# Designing a minibinder against a phosphopantetheine-binding protein

The target is a phosphopantetheine-binding protein from a Caulobacter species.

Target sequence: MSAQAMVKQDGGQDSVRRVLALVDAMLARKQRPAAAPDGDLREAGLSSLDTVNLMLAVEGEFDLFLPQDEMTPENFRSAEAIARLVERVA

Starting binder: SDEVIEEFIAYLEADAPDSKRLKIYIKKIKKWYRLFIKEQGEDEEEVEEFLEFLKGMLKVAEKSGDEEAVEIVEEMKEEIEEELEELEEALSQ

Computed backbone of the complex, before any changes:
Amino acid sequence: MSAQAMVKQDGGQDSVRRVLALVDAMLARKQRPAAAPDGDLREAGLSSLDTVNLMLAVEGEFDLFLPQDEMTPENFRSAEAIARLVERVA
Amino acid sequence: SDEVIEEFIAYLEADAPDSKRLKIYIKKIKKWYRLFIKEQGEDEEEVEEFLEFLKGMLKVAEKSGDEEAVEIVEEMKEEIEEELEELEEALSQ
């Protein structure tokens, strides 16, 4: 029995879906198609400024405050990366 | 670009009701600029958009009445304006 088993069977798909909803709302305002869960958000059409607003939207959606050390290009490269960050910080 | 700034202001007004929290967001955004724009290969258009974003943030800081918040944003804006001038000069050579 280990905490490791709980982490591997988590609701990560729910977190990914919630992050994708935020991303797709921004992309829809730009008339861009929905993003793939592992798709690079810059290639999907989000500018660097959109990423600032995405960070704020994520904090509001998940009721958390992202530490400055977790604000990295790798953590924000895709919806899946953001979801993993959210689950790690939560 | 006006839509991005308005969205940012709306989030700040909903979540940053006092000057302490506003300064924290300003510092997070300064670090974000370094990591997502400066270190990722500066694009003149992205730097220009970020400067317009900072003009909006400066208005929010001025409205708060916190002189330290205003100073932080003004210093960041000046640093980035210098970087834009250097970028434009490099592109013209």

All structures and outcomes here come from computed predictions, and none is measured.

## Helices 1 and 2 against the target

If F8Y, I24Y and Y25F go ahead, the parent sequence, meaning the best design so far, is predicted to remain the better binder. Its Phe8 rests on target Leu56, Ile24 on target Phe65, and Tyr25 on both. The variant cannot be placed reliably, so disruption of this hydrophobic patch is only a guess.

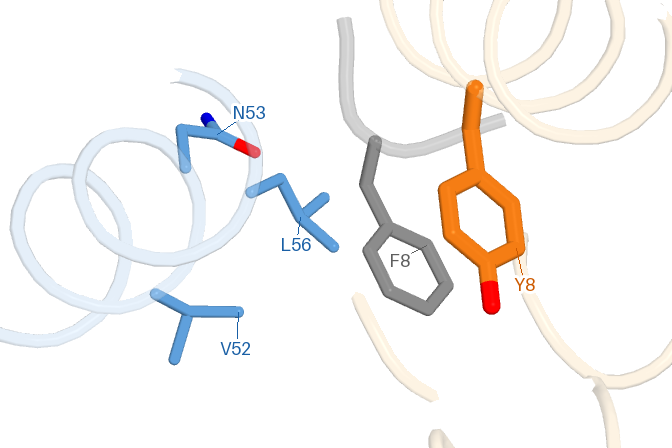
F8Y, with the old side chain gray, the new one orange, and target Val52, Asn53 and Leu56 blue. Dashes in these pictures mark polar contacts in a single prediction; the text goes by what most predictions agree on, which may be fewer bonds.

The next variant carries E7K, K28W, Q40E and F53I, and predicted binding declines. In the parent sequence, Glu7 and Lys28 form salt bridges with target Arg29 and Glu59, respectively. No dependable complex emerges, but reversing one charge and removing the other would plausibly break both pairs.

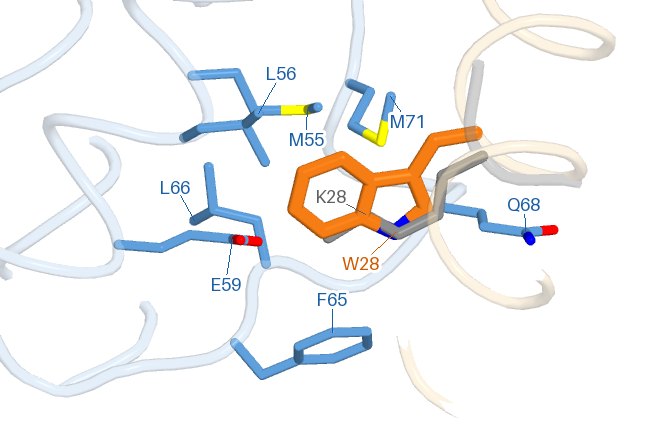
K28W, overlaid on the parent's pose, with target Met55, Leu56, Glu59, Phe65, Leu66, Gln68 and Met71.

With I5V alone, predicted affinity goes up, and the replacement is kept. Neither side chain contacts the target consistently, so the effect appears indirect. Elsewhere, binder Tyr11 meets target Asn53 and binder Tyr25 gains a hydrogen bond to target Glu59, although binder Asp15 also comes near that like charge.

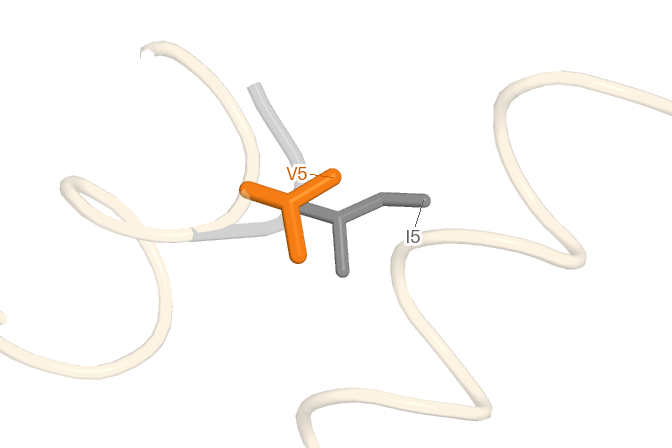
I5V, with no target residue near enough to draw.

Grafting W32L, F36Y, D43T and E44V onto the parent sequence improves its modelled grip, and all four carry forward. Binder Leu32 gives up tryptophan's hydrogen bond to target Thr51 but nestles among the target's hydrophobic Val52, Met55, Met71 and Phe76. The binder's ring at 36 moves from the target's Pro73 region toward Arg42 and Thr51, while binder Leu35 takes up Thr72 and Pro73. The whole binder resettles, losing its salt bridge to target Arg29. Binder positions 43 and 44 make no lasting contact, which suggests, without proving, that the repacking matters most.

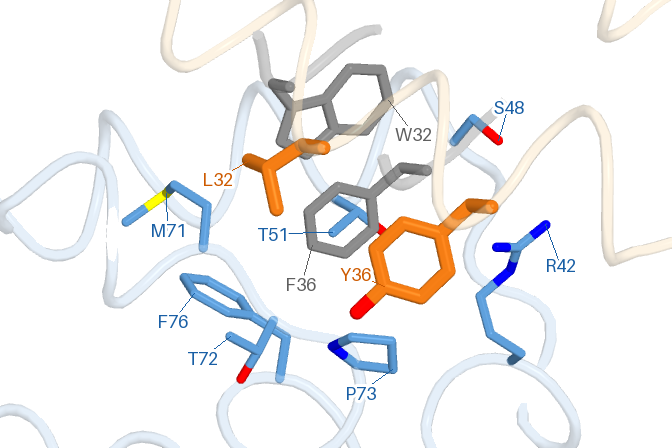
W32L and F36Y with target Arg42, Ser48, Thr51, Met71, Thr72, Pro73 and Phe76.

If F8Y, K27F, K31I and I37L are introduced, the parent sequence is expected to remain the better binder by far. Its Phe8 lies against target Leu56 and its Lys31 against target Met71, while the other two positions only graze the target. With no trustworthy placement for the variant, contacts cannot explain the loss.

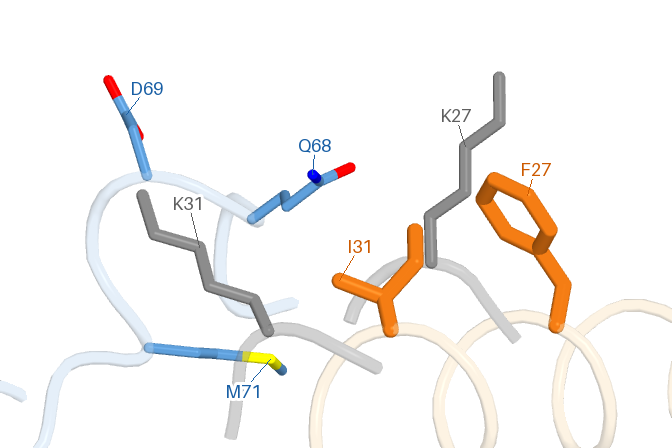
K31I and K27F with target Gln68, Asp69 and Met71.

## Around target Leu49 and Asn53

The binder next receives Q40F, E46R, F50V and F53L, and predicted binding declines steeply. The parent's Phe50 and Phe53 both cover target Leu49 and Val52, and its Glu46 pairs with target Lys30. The variant's position is uncertain, but smaller side chains could leave that hydrophobic surface uncovered, and arginine could repel the lysine.

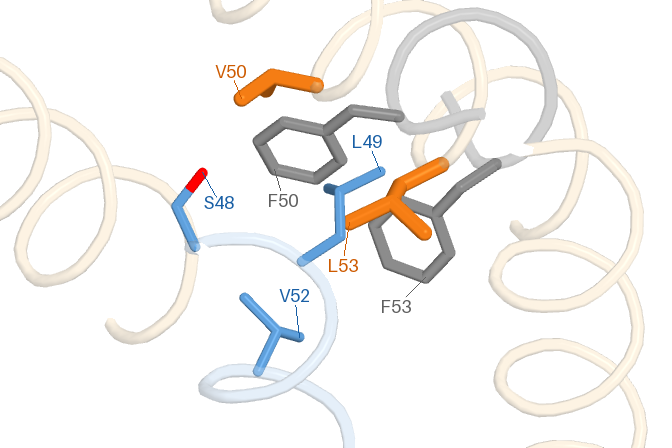
F53L and F50V with target Ser48, Leu49 and Val52.

With V4L, F8I and D15K, computed affinity goes sharply up, and this variant becomes the parent sequence. Binder Val4 only brushes target Asn53, whereas the longer leucine reaches both Asn53 and Leu49. Binder Ile8 joins it there, leaving target Leu56 to binder Leu12, and the salt bridge to target Arg29 returns. Binder Lys15 has no stable contact. Helix 1 seems to fit more closely, though no single replacement can take the credit.

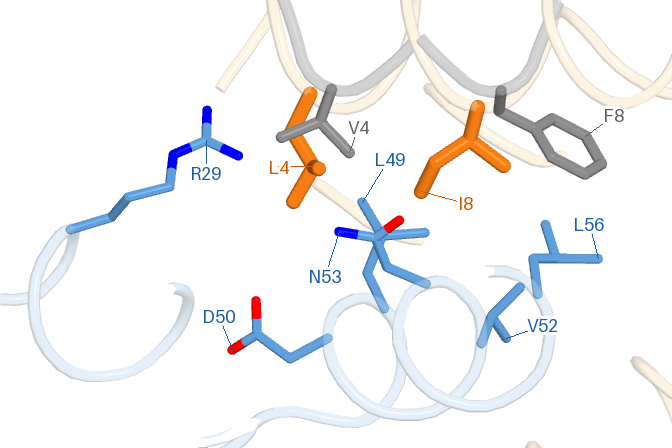
V4L and F8I with target Arg29, Leu49, Asp50, Val52, Asn53 and Leu56.

Adding E7Y, I8V, L32A and E39Y greatly loosens the predicted grip, so the parent sequence stays. The tyrosines remove salt bridges to target Arg29 and Arg42. Binder Val8 no longer reaches target Leu49 or Asn53, and binder Ala32 touches target Val52 and Met55 but loses Thr51, Met71 and Phe76. Lost charge pairing and thinner packing probably both contribute.

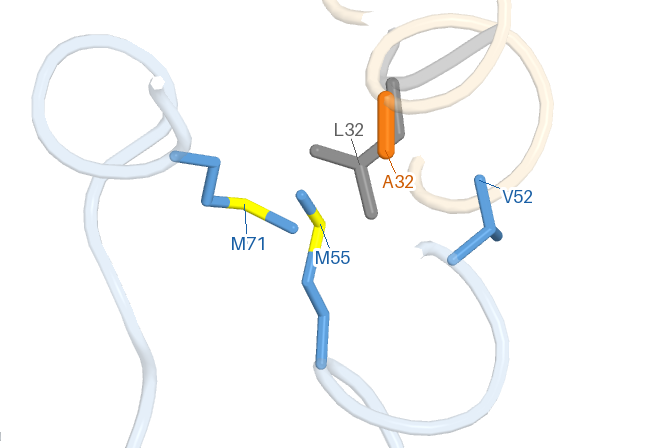
L32A, with the parent overlaid on the variant's pose, beside target Val52, Met55 and Met71.

## The central hydrophobic surface and its polar rim

If Y11M, K27N, K28L and L35F go ahead, the parent sequence is predicted to bind far better than the variant. Binder Lys28 lays its carbon chain along target Met55, Phe65, Gln68 and Met71, pairs with Glu59, and hydrogen-bonds to the Leu66 backbone. Leucine keeps most of the packing but neither polar bond. That is a likely cause, since binder Met11 still meets target Leu56 and binder Phe35 finds contacts of its own.

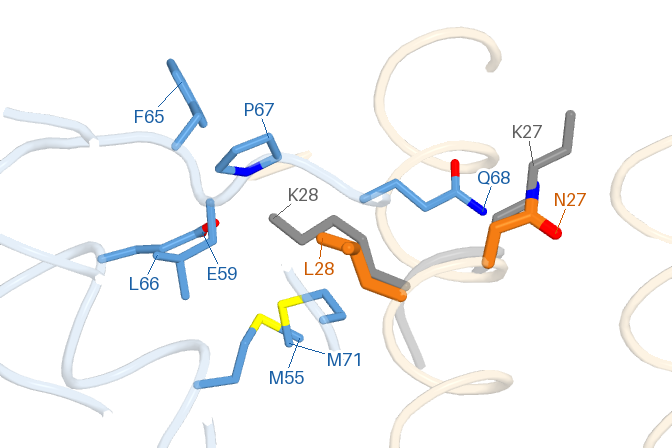
K28L and K27N with target Met55, Glu59, Phe65, Leu66, Gln68 and Met71.

The replacements L12I, E42D and E49F bring a large decline in predicted binding. In the parent sequence, Leu12 touches target Leu56, Glu42 hydrogen-bonds to target Ser48, and Glu49 lies against target Leu49. A shorter aspartate might fail to reach the serine, but the variant's complex is too uncertain to tell.

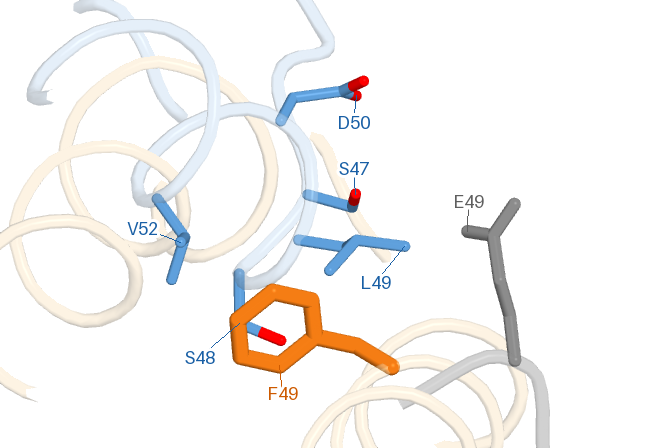
E49F, overlaid on the parent's pose, with target Ser47, Ser48, Leu49, Asp50 and Val52.

With L12F, L32W and Y36Q, predicted affinity is about flat, and the parent sequence is retained. Binder Phe12 keeps target Leu56. Binder Trp32 spreads to target Ser48, Val52, Thr72 and Pro73 while leaving Met55 and Phe76. Binder Gln36 loses tyrosine's firm contact with target Arg42 and Thr51, and binder Lys28 loses some packing. Gains and losses may simply cancel.

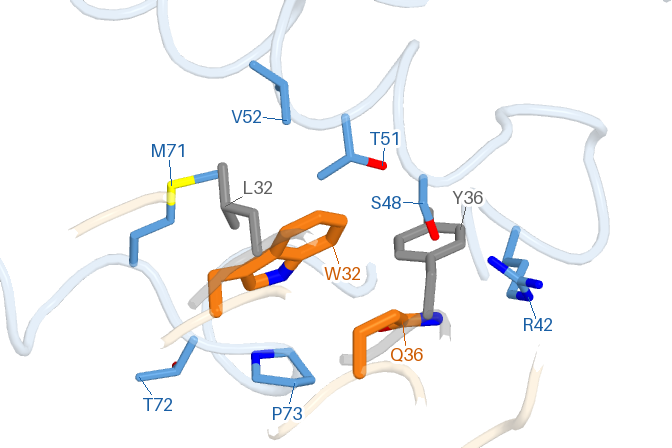
L32W and Y36Q with target Arg42, Ser48, Thr51, Val52, Met71, Thr72 and Pro73.

Grafting L32Y, E42I and F53L onto the parent sequence greatly weakens its modelled hold. Binder Tyr32 abandons the target's Met55, Met71 and Phe76 for Ser48, Leu49 and Val52. Binder Ile42 loses the hydrogen bonds to target Ser48, while binder Leu53 keeps target Leu49. The binder also moves, breaking the contacts of its Leu4 and Glu7, so the damage seems to spread well beyond the replaced sites.

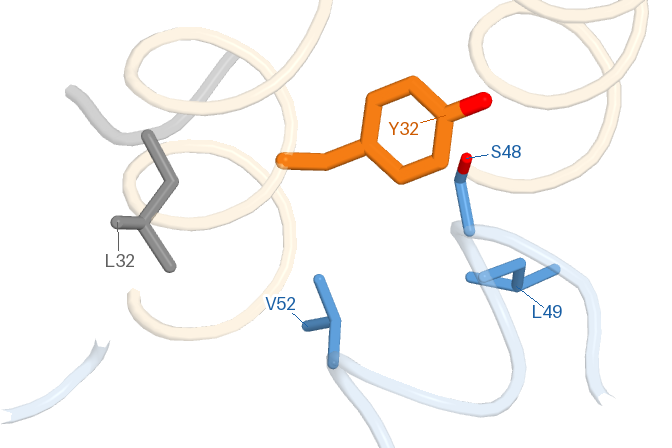
L32Y, with the parent overlaid on the variant's pose, beside target Ser48, Leu49 and Val52.

If I29N alone is made, the parent sequence is expected to stay far ahead as a binder. Its Ile29 sits against target Val52, whereas asparagine only skims Val52 and Leu56. The binder changes position, and its Leu4 and Ile8 both lose target Leu49. Here one replacement is responsible, probably because a polar amide is costly to bury against a surface that offers no hydrogen bonds.

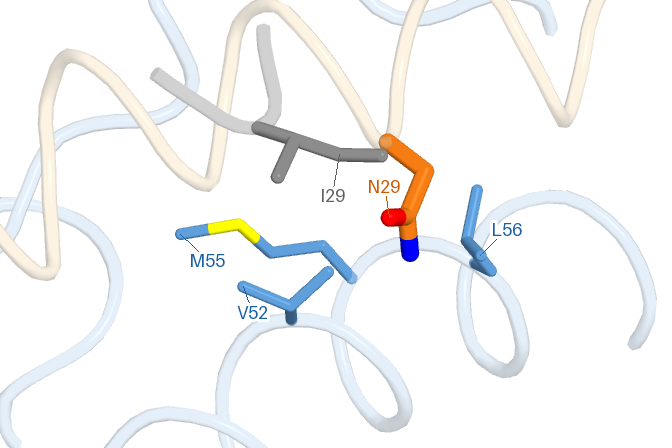
I29N with target Val52, Met55 and Leu56.

## Around target Ser48 and Thr51

The binder now takes Y11K, K27Q, E42L and F50W, and predicted binding improves, so all four are kept. Binder Lys11 preserves contact with target Leu56, adds Ala57 and hydrogen-bonds to Asn53, which binder Glu7 now engages too. Binder Leu42 gives up hydrogen bonding to target Ser48, but binder Trp50 bonds to that serine, perhaps compensating, while still covering target Leu49 and Val52. Binder position 27 remains marginal.

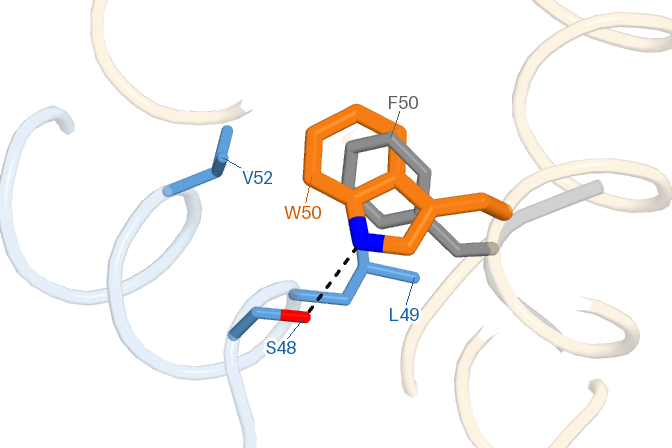
F50W with target Ser48, Leu49 and Val52.

With Y36F, computed affinity is essentially level, and the parent sequence keeps its tyrosine. Both rings lie against target Arg42, Ser48 and Thr51, and only the hydrogen bond to Thr51 disappears. The ring therefore seems to matter more than its hydroxyl.

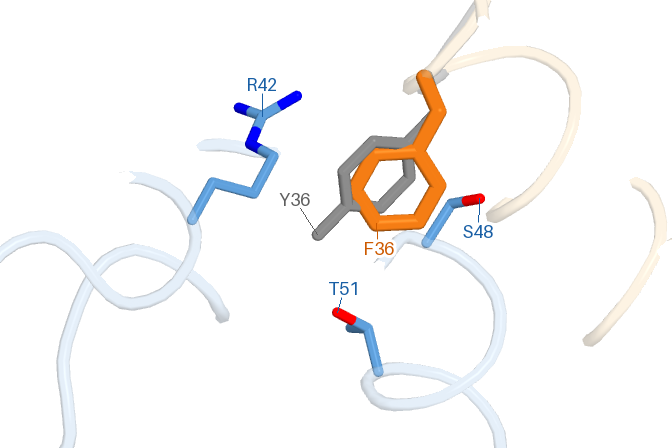
Y36F with target Arg42, Ser48 and Thr51.

Adding L4E, L32V, E49Y and F53Y to the parent sequence loosens its predicted grip severely. Binder Glu4 loses leucine's contacts with target Leu49, Asp50 and Asn53, possibly repelled by the aspartate. Binder Val32 no longer reaches target Val52, and binder Tyr49 drops a hydrogen bond to target Ser47. Although binder Tyr53 still meets target Leu49, binder Ile8 lets go of it.

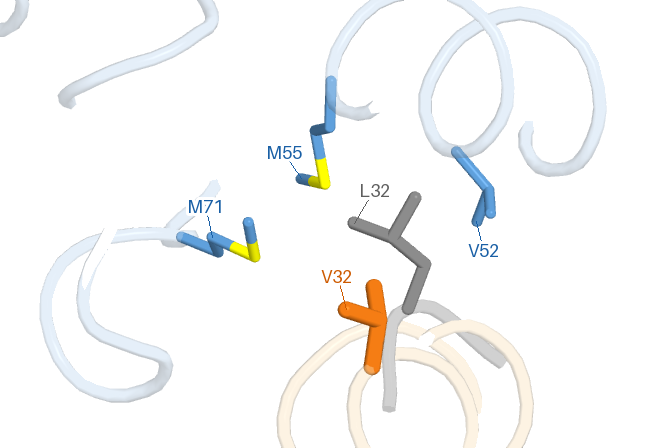
L32V, with the parent overlaid on the variant's pose, beside target Val52, Met55 and Met71.

If S19P, Q27N, L35G and W50F go ahead, the variant is predicted to outperform the parent sequence, and it is adopted. Binder Gly35 surrenders most of leucine's contact with target Thr72 and Pro73, but binder Leu32 and Tyr36 now reach them, perhaps using the freed space. Binder Phe50 touches target Ser48, Leu49 and Val52 without tryptophan's hydrogen bond, and binder positions 19 and 27 make little or no contact. These mixed changes do not clearly explain the gain.

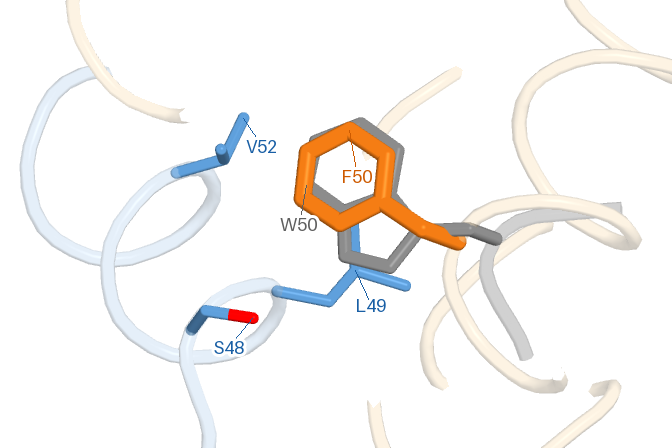
W50F with target Ser48, Leu49 and Val52.

## The whole interface

That variant is the best overall and is predicted to bind far better than the starting design.

Final binder: SDELVEEIIAKLEAKAPDPKRLKIYINKIKKLYRGYIKEQGLTVEEVEEFLEFLKGMLKVAEKSGDEEAVEIVEEMKEEIEEELEELEEALSQ

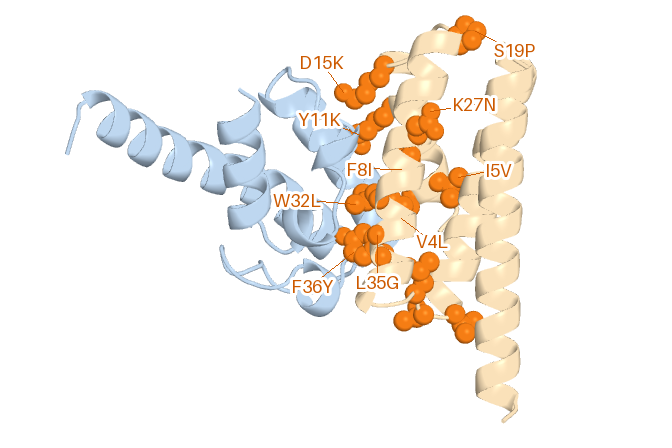
The final complex, with the target pale blue, the binder pale orange, and side chains that differ from the start as orange spheres.

The predictions favor continuous hydrophobic cover over target Leu49, Val52, Leu56, Phe65 and Met71. The binder supplies it with aliphatic side chains at Leu4, Ile8, Leu12, Ile24, Ile29 and Leu32, and with rings at Tyr25, Phe50 and Phe53. At binder position 36, tyrosine and phenylalanine serve about equally.

Around that surface, the favored design matches charges: binder Glu7 with target Arg29, binder Lys15 and Lys28 with target Glu59, and binder Glu39 and Glu46 with target Arg77 and Arg42, respectively. Binder Glu7 and Lys11 also hydrogen-bond to target Asn53.

The clearest thing to avoid is a polar residue such as asparagine at binder position 29. Less certainly, because these replacements come in groups, the predictions disfavor replacing binder Glu7, Lys28 or Phe53, putting an acid at 4 or tyrosine at 8, and shrinking positions 8, 32 or 50 as far as valine.